Mutating an antibody Fv against nitrogen regulatory protein P-II

The starting design was an antibody Fv of 223 residues, docked against a largely helical face of nitrogen regulatory protein P-II. All structures and binding outcomes described here were computed, and none was measured.

Target sequence: MIQKVEAIIRTEKLDIVINNLNEINCNGITVVDVKGHGNQMGLTEKYRGNTYKIDLIPKIKLEIITEDTKVDEIIQVIRDSAYTGAIGDGKIFISEVEEVIRIRTGEKGIDAI

Starting design: VH: QVQLQESGPGLVKPSETLSLTCTVSGFSLSNSWAHWVRQAPGKGLEWLGVINNVGKTHYNTPFTSRLTISVDTSKNQFSLKLSSVTAADTAVYYCARSFGLIIDHWGQGTLVTVSS VL: EIVLTQSPDFQSVTPKEKVTITCRASQSVDSALHWYQQKPDQSPKLLIKHVSQLESGIPSRFSGSGSGTDFTLTINSLEAEDAATYYCQQHLQKPWTFGQGTKLEIK

A model of the two together, with the target as the first chain:
């Protein structure tokens, strides 16, 4: 069964998370710059003597397509790497992937990963 | 239930190779990391090294020339070889596992004495 | 290599007292700092992970705090069974390292 792991993490945690995922041979990682609005306070900016609240915070999204047998280890590596204990550490989302197709070859499923 | 158990000779002569095996149960070495840690009598814990689920190793700096850690996932075993031992290598040797990045389970330890 | 220095090396303590053990890292380890308990003639046991998260089954009299380079293990109202050696350990950087240990004995 093919699954997608998506992780929203702090921008400063990208390097350590990637390094530790590479250590477990998790190399097919897509990195997306995102902005989040969640339970953490937004950034406060000053402009023309007024204080403005910026409601979106820069974060990193990691996307990983993998076999279900590897998902639990990947989750734990991301958690252990990205943890601070403070609000805003992020979230991990797991979804089932119906099909994966390698563009170059047309290979499908596990062979296309 | 996660278990680890060390086995091997308790006495090794100086200049020879210390060889230990850790047999595991209750988890798979294919998704965990396998560690060796030792403790000289009356001393603290010393991390020796790790082998991960794809066979990549990291050794503590003093041991890089003498230490080999290997794994046989089909037997649920991993091993330690420490060459050219001296009396300073006398210690209790622990095997341990980490899931993610945290060592959470330890073997009971085995004393290895280096003596003529 | 990240060196972890614990203080004190040894402490003789009375039951019911509050005990504080410190761990100082030679460089920041963020929150990648864990505590192990080793009772006499036993294997180490994971006590606290990620600075302050108690492992399942660990009594609530144990707590951890700190960040960066300075960390504290606290035993609030010491019990006789807490006589052990305590080690901090970091996983931020290989080689993974342990502190030298703090031995607690009961008076």

Residues are numbered sequentially along each chain. Heavy-chain Phe99, Leu101 and Ile102 lay against the target's helices, while heavy-chain Trp33, Asn52, Lys56 and His58 gathered around target Glu23. Heavy-chain Asn53 hydrogen-bonded to target Glu73. The light chain covered target Asp80, Tyr83 and Thr84 and also reached Lys13 and Ile16. This design was the first running best.

1. With heavy-chain N31T and G100N and light-chain H50K in place, the binder was predicted to bind far worse. Heavy-chain Asn31 had rested on target Glu73, and light-chain His50 had hydrogen-bonded to target Asp80. Heavy-chain Gly100 had grazed target Gln76, Val77 and Asp80, perhaps leaving little room for a side chain. The variant could not be placed reliably, so the cause remained uncertain.

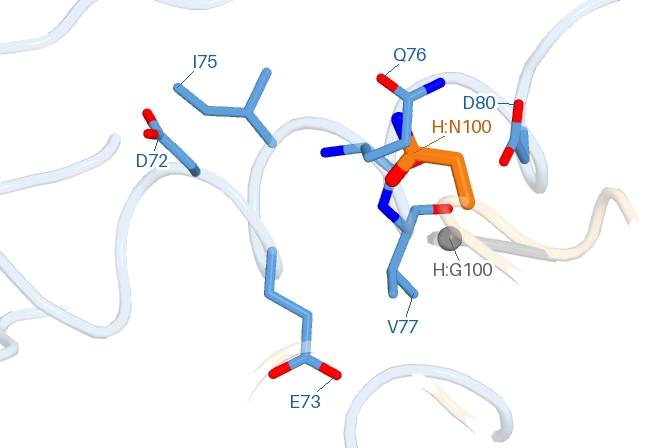
Heavy-chain G100N is overlaid on the earlier pose near target Gln76, Val77 and Asp80, with the old residue gray, the new one orange and the target blue. Here and below, any dashes link polar atoms that lie close in one sampled model; only those that persist from model to model count as bonds in the text.

2. The next mutations were heavy-chain V54F, F99V and G100S, and the predicted outcome for binding was a steep decline. Val54 had touched target Asn25, and Phe99 had spread across target Asp72, Glu73 and Gln76. A valine probably could not cover as much helix as that ring, though there was no dependable pose to confirm it.

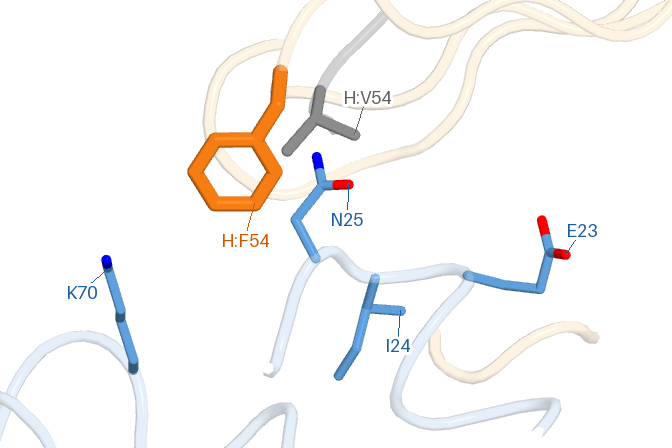
Heavy-chain V54F is shown with target Glu23, Ile24, Asn25 and Lys70.

3. Our model estimated that heavy-chain L101F with light-chain L92V and K94S greatly diminished binding. Heavy-chain Leu101 had nestled against target Asn20, Asp80 and Ser81, its backbone hydrogen-bonded to Asp80. Light-chain Leu92 had met target Ile16, and light-chain Lys94 had only brushed target Glu23. The variant's position was unresolved, but a rigid ring may have fitted poorly at heavy-chain position 101.

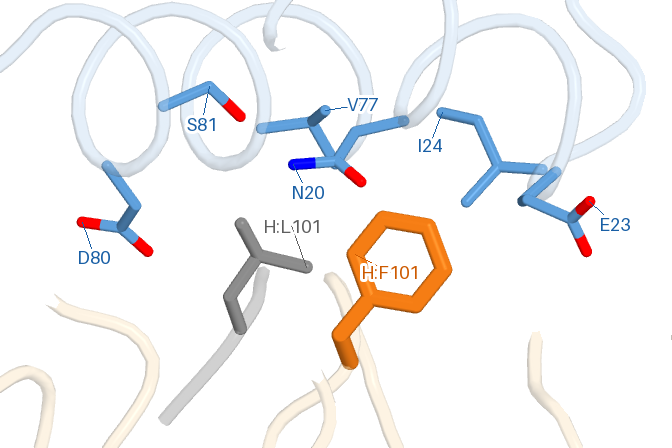
Heavy-chain L101F is shown among target Asn20, Val77, Asp80 and Ser81.

4. Carrying heavy-chain V54I and F99L, the binder was expected to bind much more weakly. Both mutations kept hydrophobic side chains, at positions that had faced target Asn25 and the helix around target Glu73 respectively, yet no convincing complex emerged. Shape therefore seemed to matter at one or both sites.

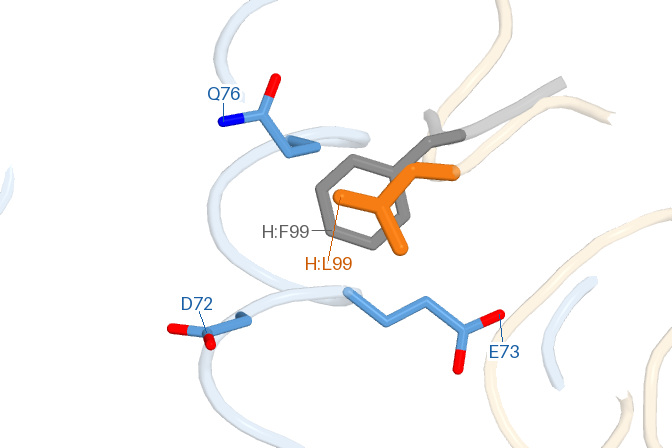
Heavy-chain F99L appears beside target Asp72, Glu73 and Gln76.

5. Heavy-chain N53V and F99Y were combined with light-chain K94N, and the computed outcome was a large loss of binding. Valine could not replace the side-chain hydrogen bond from heavy-chain Asn53 to target Glu73, and tyrosine added a hydroxyl to a ring that had lain against the helix. Without a trustworthy pose, no single mutation could be blamed.

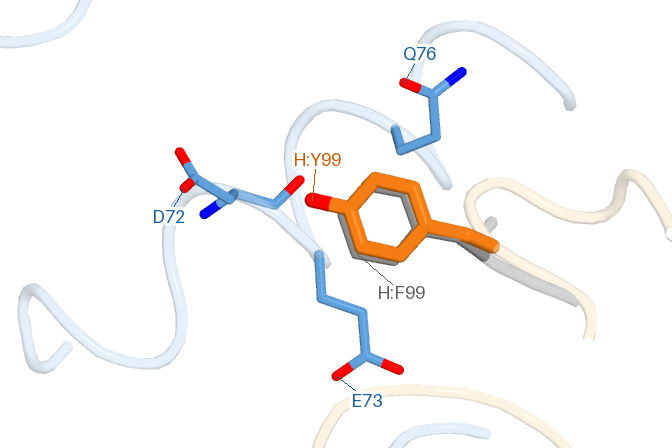
Heavy-chain F99Y is superimposed on the earlier pose by target Asp72, Glu73 and Gln76.

6. The model estimated that light-chain D30E and K94R sharply reduced binding. Asp30 had formed a salt bridge with target Lys13, and Lys94 had sat at the fringe of target Glu23. Both charges were conserved, so the earlier contacts did not explain so large a loss, and the new contacts could not be established.

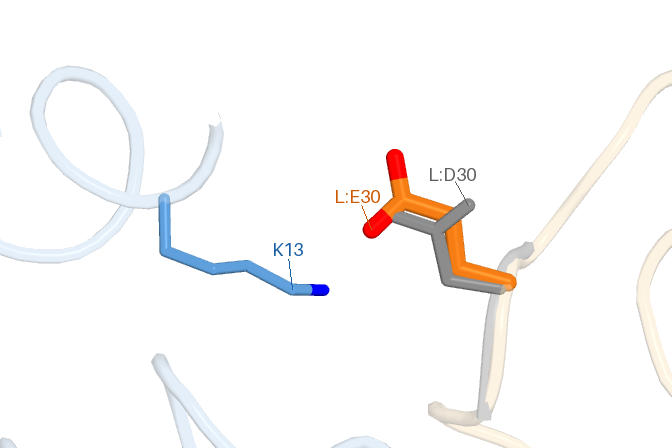
Light-chain D30E is laid onto the earlier pose next to target Lys13.

7. With heavy-chain F99L and L101D in place, predicted binding was far poorer. Aspartate put a negative charge where Leu101 had pressed against target Asp80. Repulsion was plausible, as was a cost from losing the Phe99 ring, but the variant had no reliable placement.

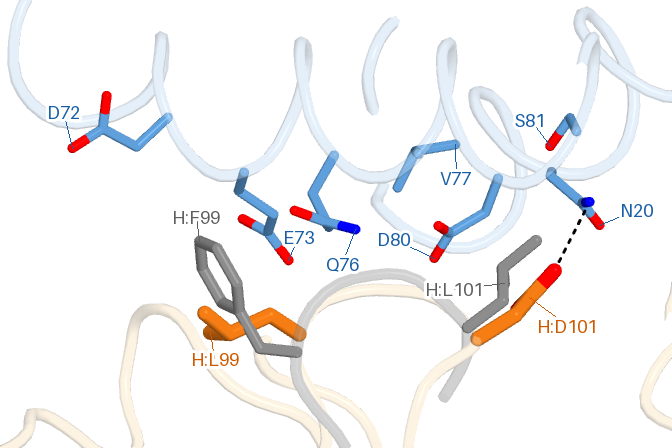
Heavy-chain L101D and F99L are shown with target Asn20, Glu73, Gln76 and Asp80.

8. The binder received heavy-chain S30N, G100L and L101D, and modelled binding fell steeply. Ser30 had scarcely reached target Glu73, whereas the other two mutations brought bulk and a like charge close to target Asp80. Crowding or repulsion may explain why no clear binding arrangement was found.

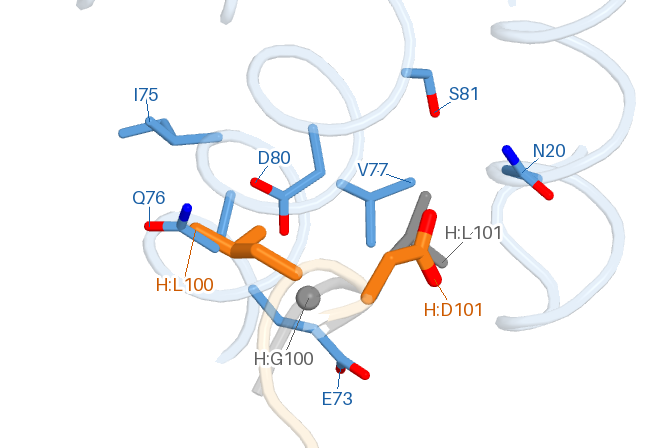
Heavy-chain L101D and G100L are overlaid on the earlier pose near target Gln76, Val77 and Asp80.

9. By the model's estimate, heavy-chain H58G and L101Y with light-chain H50Y greatly weakened binding. Heavy-chain His58 had hydrogen-bonded to target Glu23, and light-chain His50 to target Asp80. Replacing both while enlarging heavy-chain Leu101 may have disturbed two acidic sites at once, although the resulting pose was uncertain.

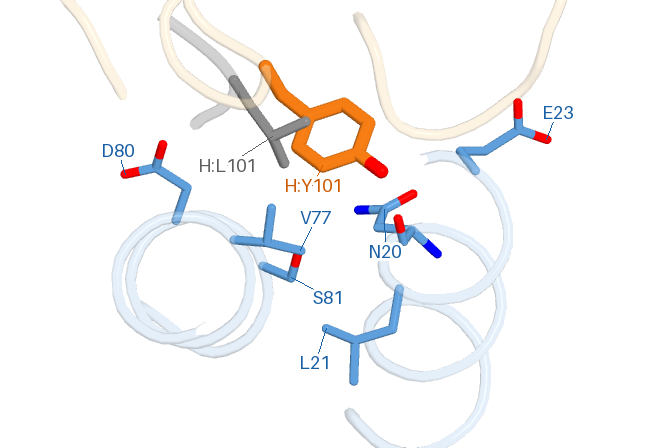
Heavy-chain L101Y appears with target Asn20, Leu21, Val77 and Asp80.

10. With heavy-chain H58N, L101H and I102F, the binder was predicted to bind far less well. Rings replaced two aliphatic side chains that had leaned on target Asp80, and the shorter asparagine might have missed target Glu23. No firm pose was available to check either effect. The starting design remained the running best.

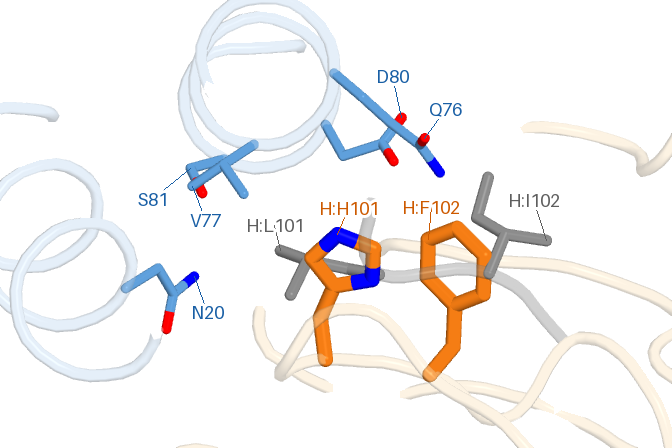
Heavy-chain L101H and I102F are shown near target Asn20, Gln76 and Asp80.

11. Heavy-chain N52T and light-chain S31V were introduced, and the predicted outcome for binding was an improvement. Heavy-chain Asn52 had hydrogen-bonded to the backbone of target Glu23, a residue the threonine only grazed. Light-chain Val31 still lay against target Tyr83 and Thr84 but lacked serine's bond to the Thr84 backbone. Light-chain His50 also lost its hydrogen bond to target Asp80. Valine's nonpolar surface may have suited the tyrosine ring, but the contacts did not clearly explain the gain. This variant became the running best, and both mutations were carried forward.

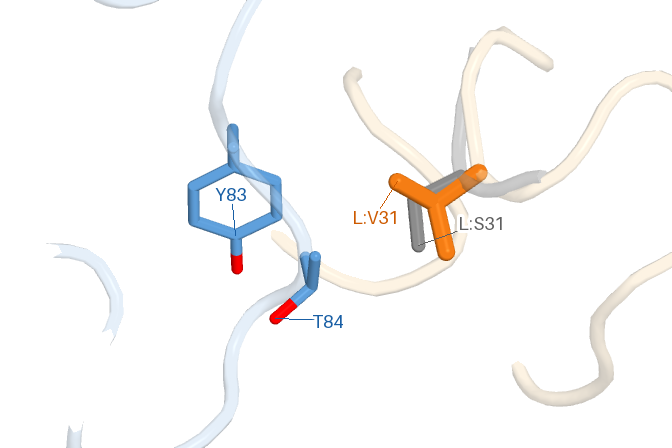
Light-chain S31V is shown beside target Tyr83 and Thr84.

12. Our model estimated that heavy-chain W33S and I102F with light-chain L92Y diminished binding relative to the new running best. Heavy-chain Trp33 had covered target Glu23 and Ile24, whereas serine merely skimmed target Glu73. The other two positions kept similar contacts, and heavy-chain His58 gained packing against target Glu23. Loss of the broad indole ring seemed the likeliest cause, though it was not tested alone.

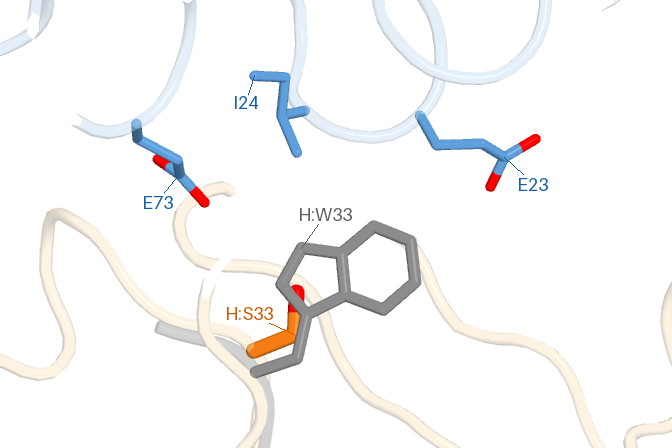
Heavy-chain W33S appears with target Glu23, Ile24 and Glu73.

13. With heavy-chain H58F and G100K and light-chain L92V in place, the binder was expected to bind far worse. Phenylalanine could not supply the hydrogen bond from heavy-chain His58 to target Glu23. Lysine, despite the acidic surroundings, may have been too large for the glycine's site. The variant could not be positioned with confidence.

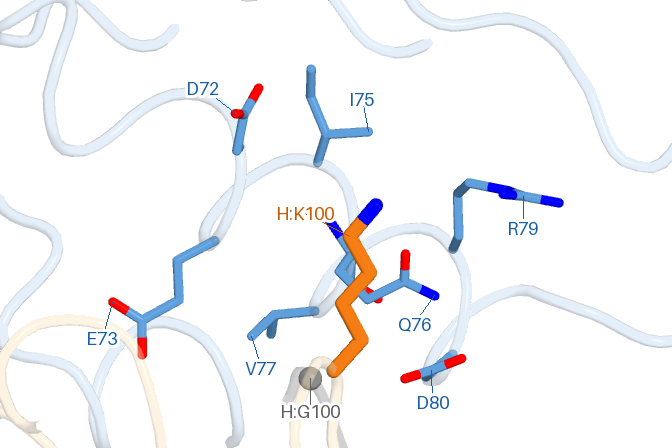
Heavy-chain G100K is superimposed on the earlier pose near target Glu73, Gln76, Val77 and Asp80.

14. Heavy-chain N53S was made together with light-chain H91R and K94R, and the predicted outcome for binding was a large improvement. Heavy-chain Ser53 preserved the hydrogen bond to target Glu73. Both light-chain positions had previously made only glancing contact. Now Arg91 lay against target Asp80 and hydrogen-bonded to its backbone, while Arg94 formed a salt bridge with target Glu23. In the heavy chain, Trp33 gained a hydrogen bond to target Glu73 and Thr52 gained one to the backbone of target Glu23, although Leu101 stopped packing against target Ser81. Arginine's reach and charge plausibly suited this acidic surface, but K94R had also appeared in variant 6, so the credit belonged to the combination. All three mutations entered the running best.

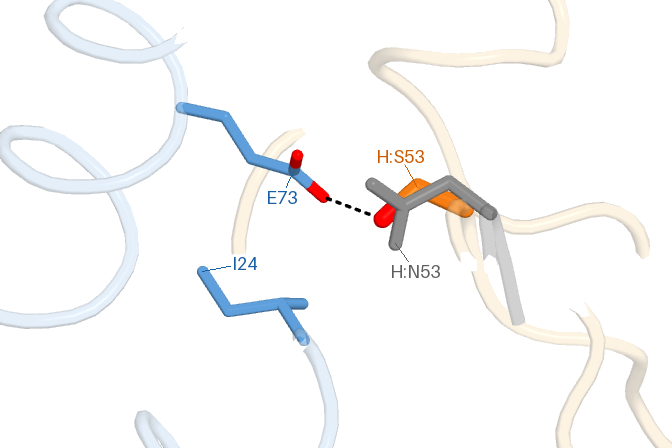
Heavy-chain N53S is shown with target Ile24 and Glu73.

15. The model estimated that heavy-chain L101F with the light-chain reversion V31S greatly diminished binding. Heavy-chain Phe101 touched target Asn20 and Val77 but lost leucine's packing and backbone hydrogen bond with target Asp80. Heavy-chain Thr52 lost its bond to target Glu23, and heavy-chain Lys56 its packing there. In the light chain, Ser31 gave up target Thr84 and bonded to the backbone of target Tyr83, while His50 regained its bond to target Asp80. These gains apparently did not compensate, and the running best was retained.

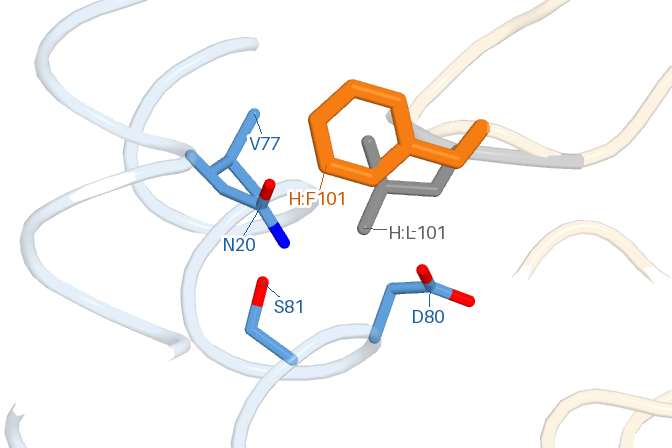
Heavy-chain L101F appears among target Asn20, Val77, Asp80 and Ser81.

The best design overall was variant 14, carrying heavy-chain N52T and N53S and light-chain S31V, H91R and K94R. Its interface was modelled with confidence, and it was predicted to bind far better than the start.

Final design: VH: QVQLQESGPGLVKPSETLSLTCTVSGFSLSNSWAHWVRQAPGKGLEWLGVITSVGKTHYNTPFTSRLTISVDTSKNQFSLKLSSVTAADTAVYYCARSFGLIIDHWGQGTLVTVSS VL: EIVLTQSPDFQSVTPKEKVTITCRASQSVDVALHWYQQKPDQSPKLLIKHVSQLESGIPSRFSGSGSGTDFTLTINSLEAEDAATYYCQQRLQRPWTFGQGTKLEIK

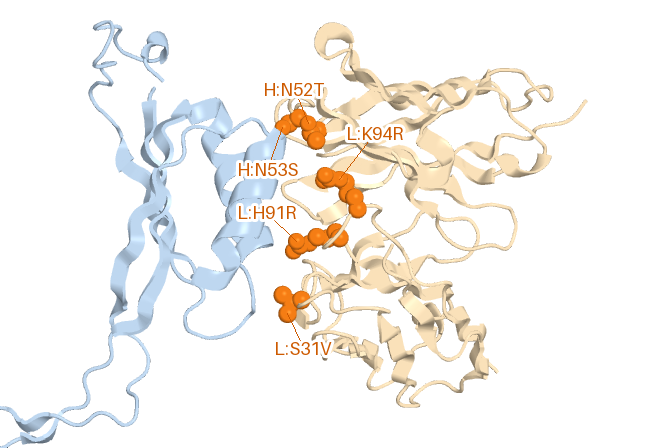
The whole final complex is shown with the target pale blue, the binder pale orange and the side chains that differ from the start as orange spheres.

The predictions favored a binder that met target Glu23, Glu73 and Asp80 with hydrogen-bond donors and well-placed positive charges. Glu23 was served by heavy-chain Thr52, Lys56 and His58 and light-chain Arg94, Glu73 by heavy-chain Trp33 and Ser53, and Asp80 by light-chain Arg91 and the backbone of heavy-chain Leu101. For packing, they favored heavy-chain aromatics Trp33 and Phe99, a bare Gly100, and aliphatic Leu101 and Ile102. Light-chain Val31, His50 and Gln53 lay against target Tyr83, and light-chain Asp30 paired with target Lys13.

Because mutations always came in groups, these individual preferences remained inferences. Still, every variant that replaced heavy-chain Trp33, His58, Phe99, Gly100 or Leu101 was predicted to bind worse. The predictions thus favored keeping that core, avoiding any side chain at position 100 and rings or acids at 101, and extending light-chain positions 91 and 94 toward the target's acidic residues.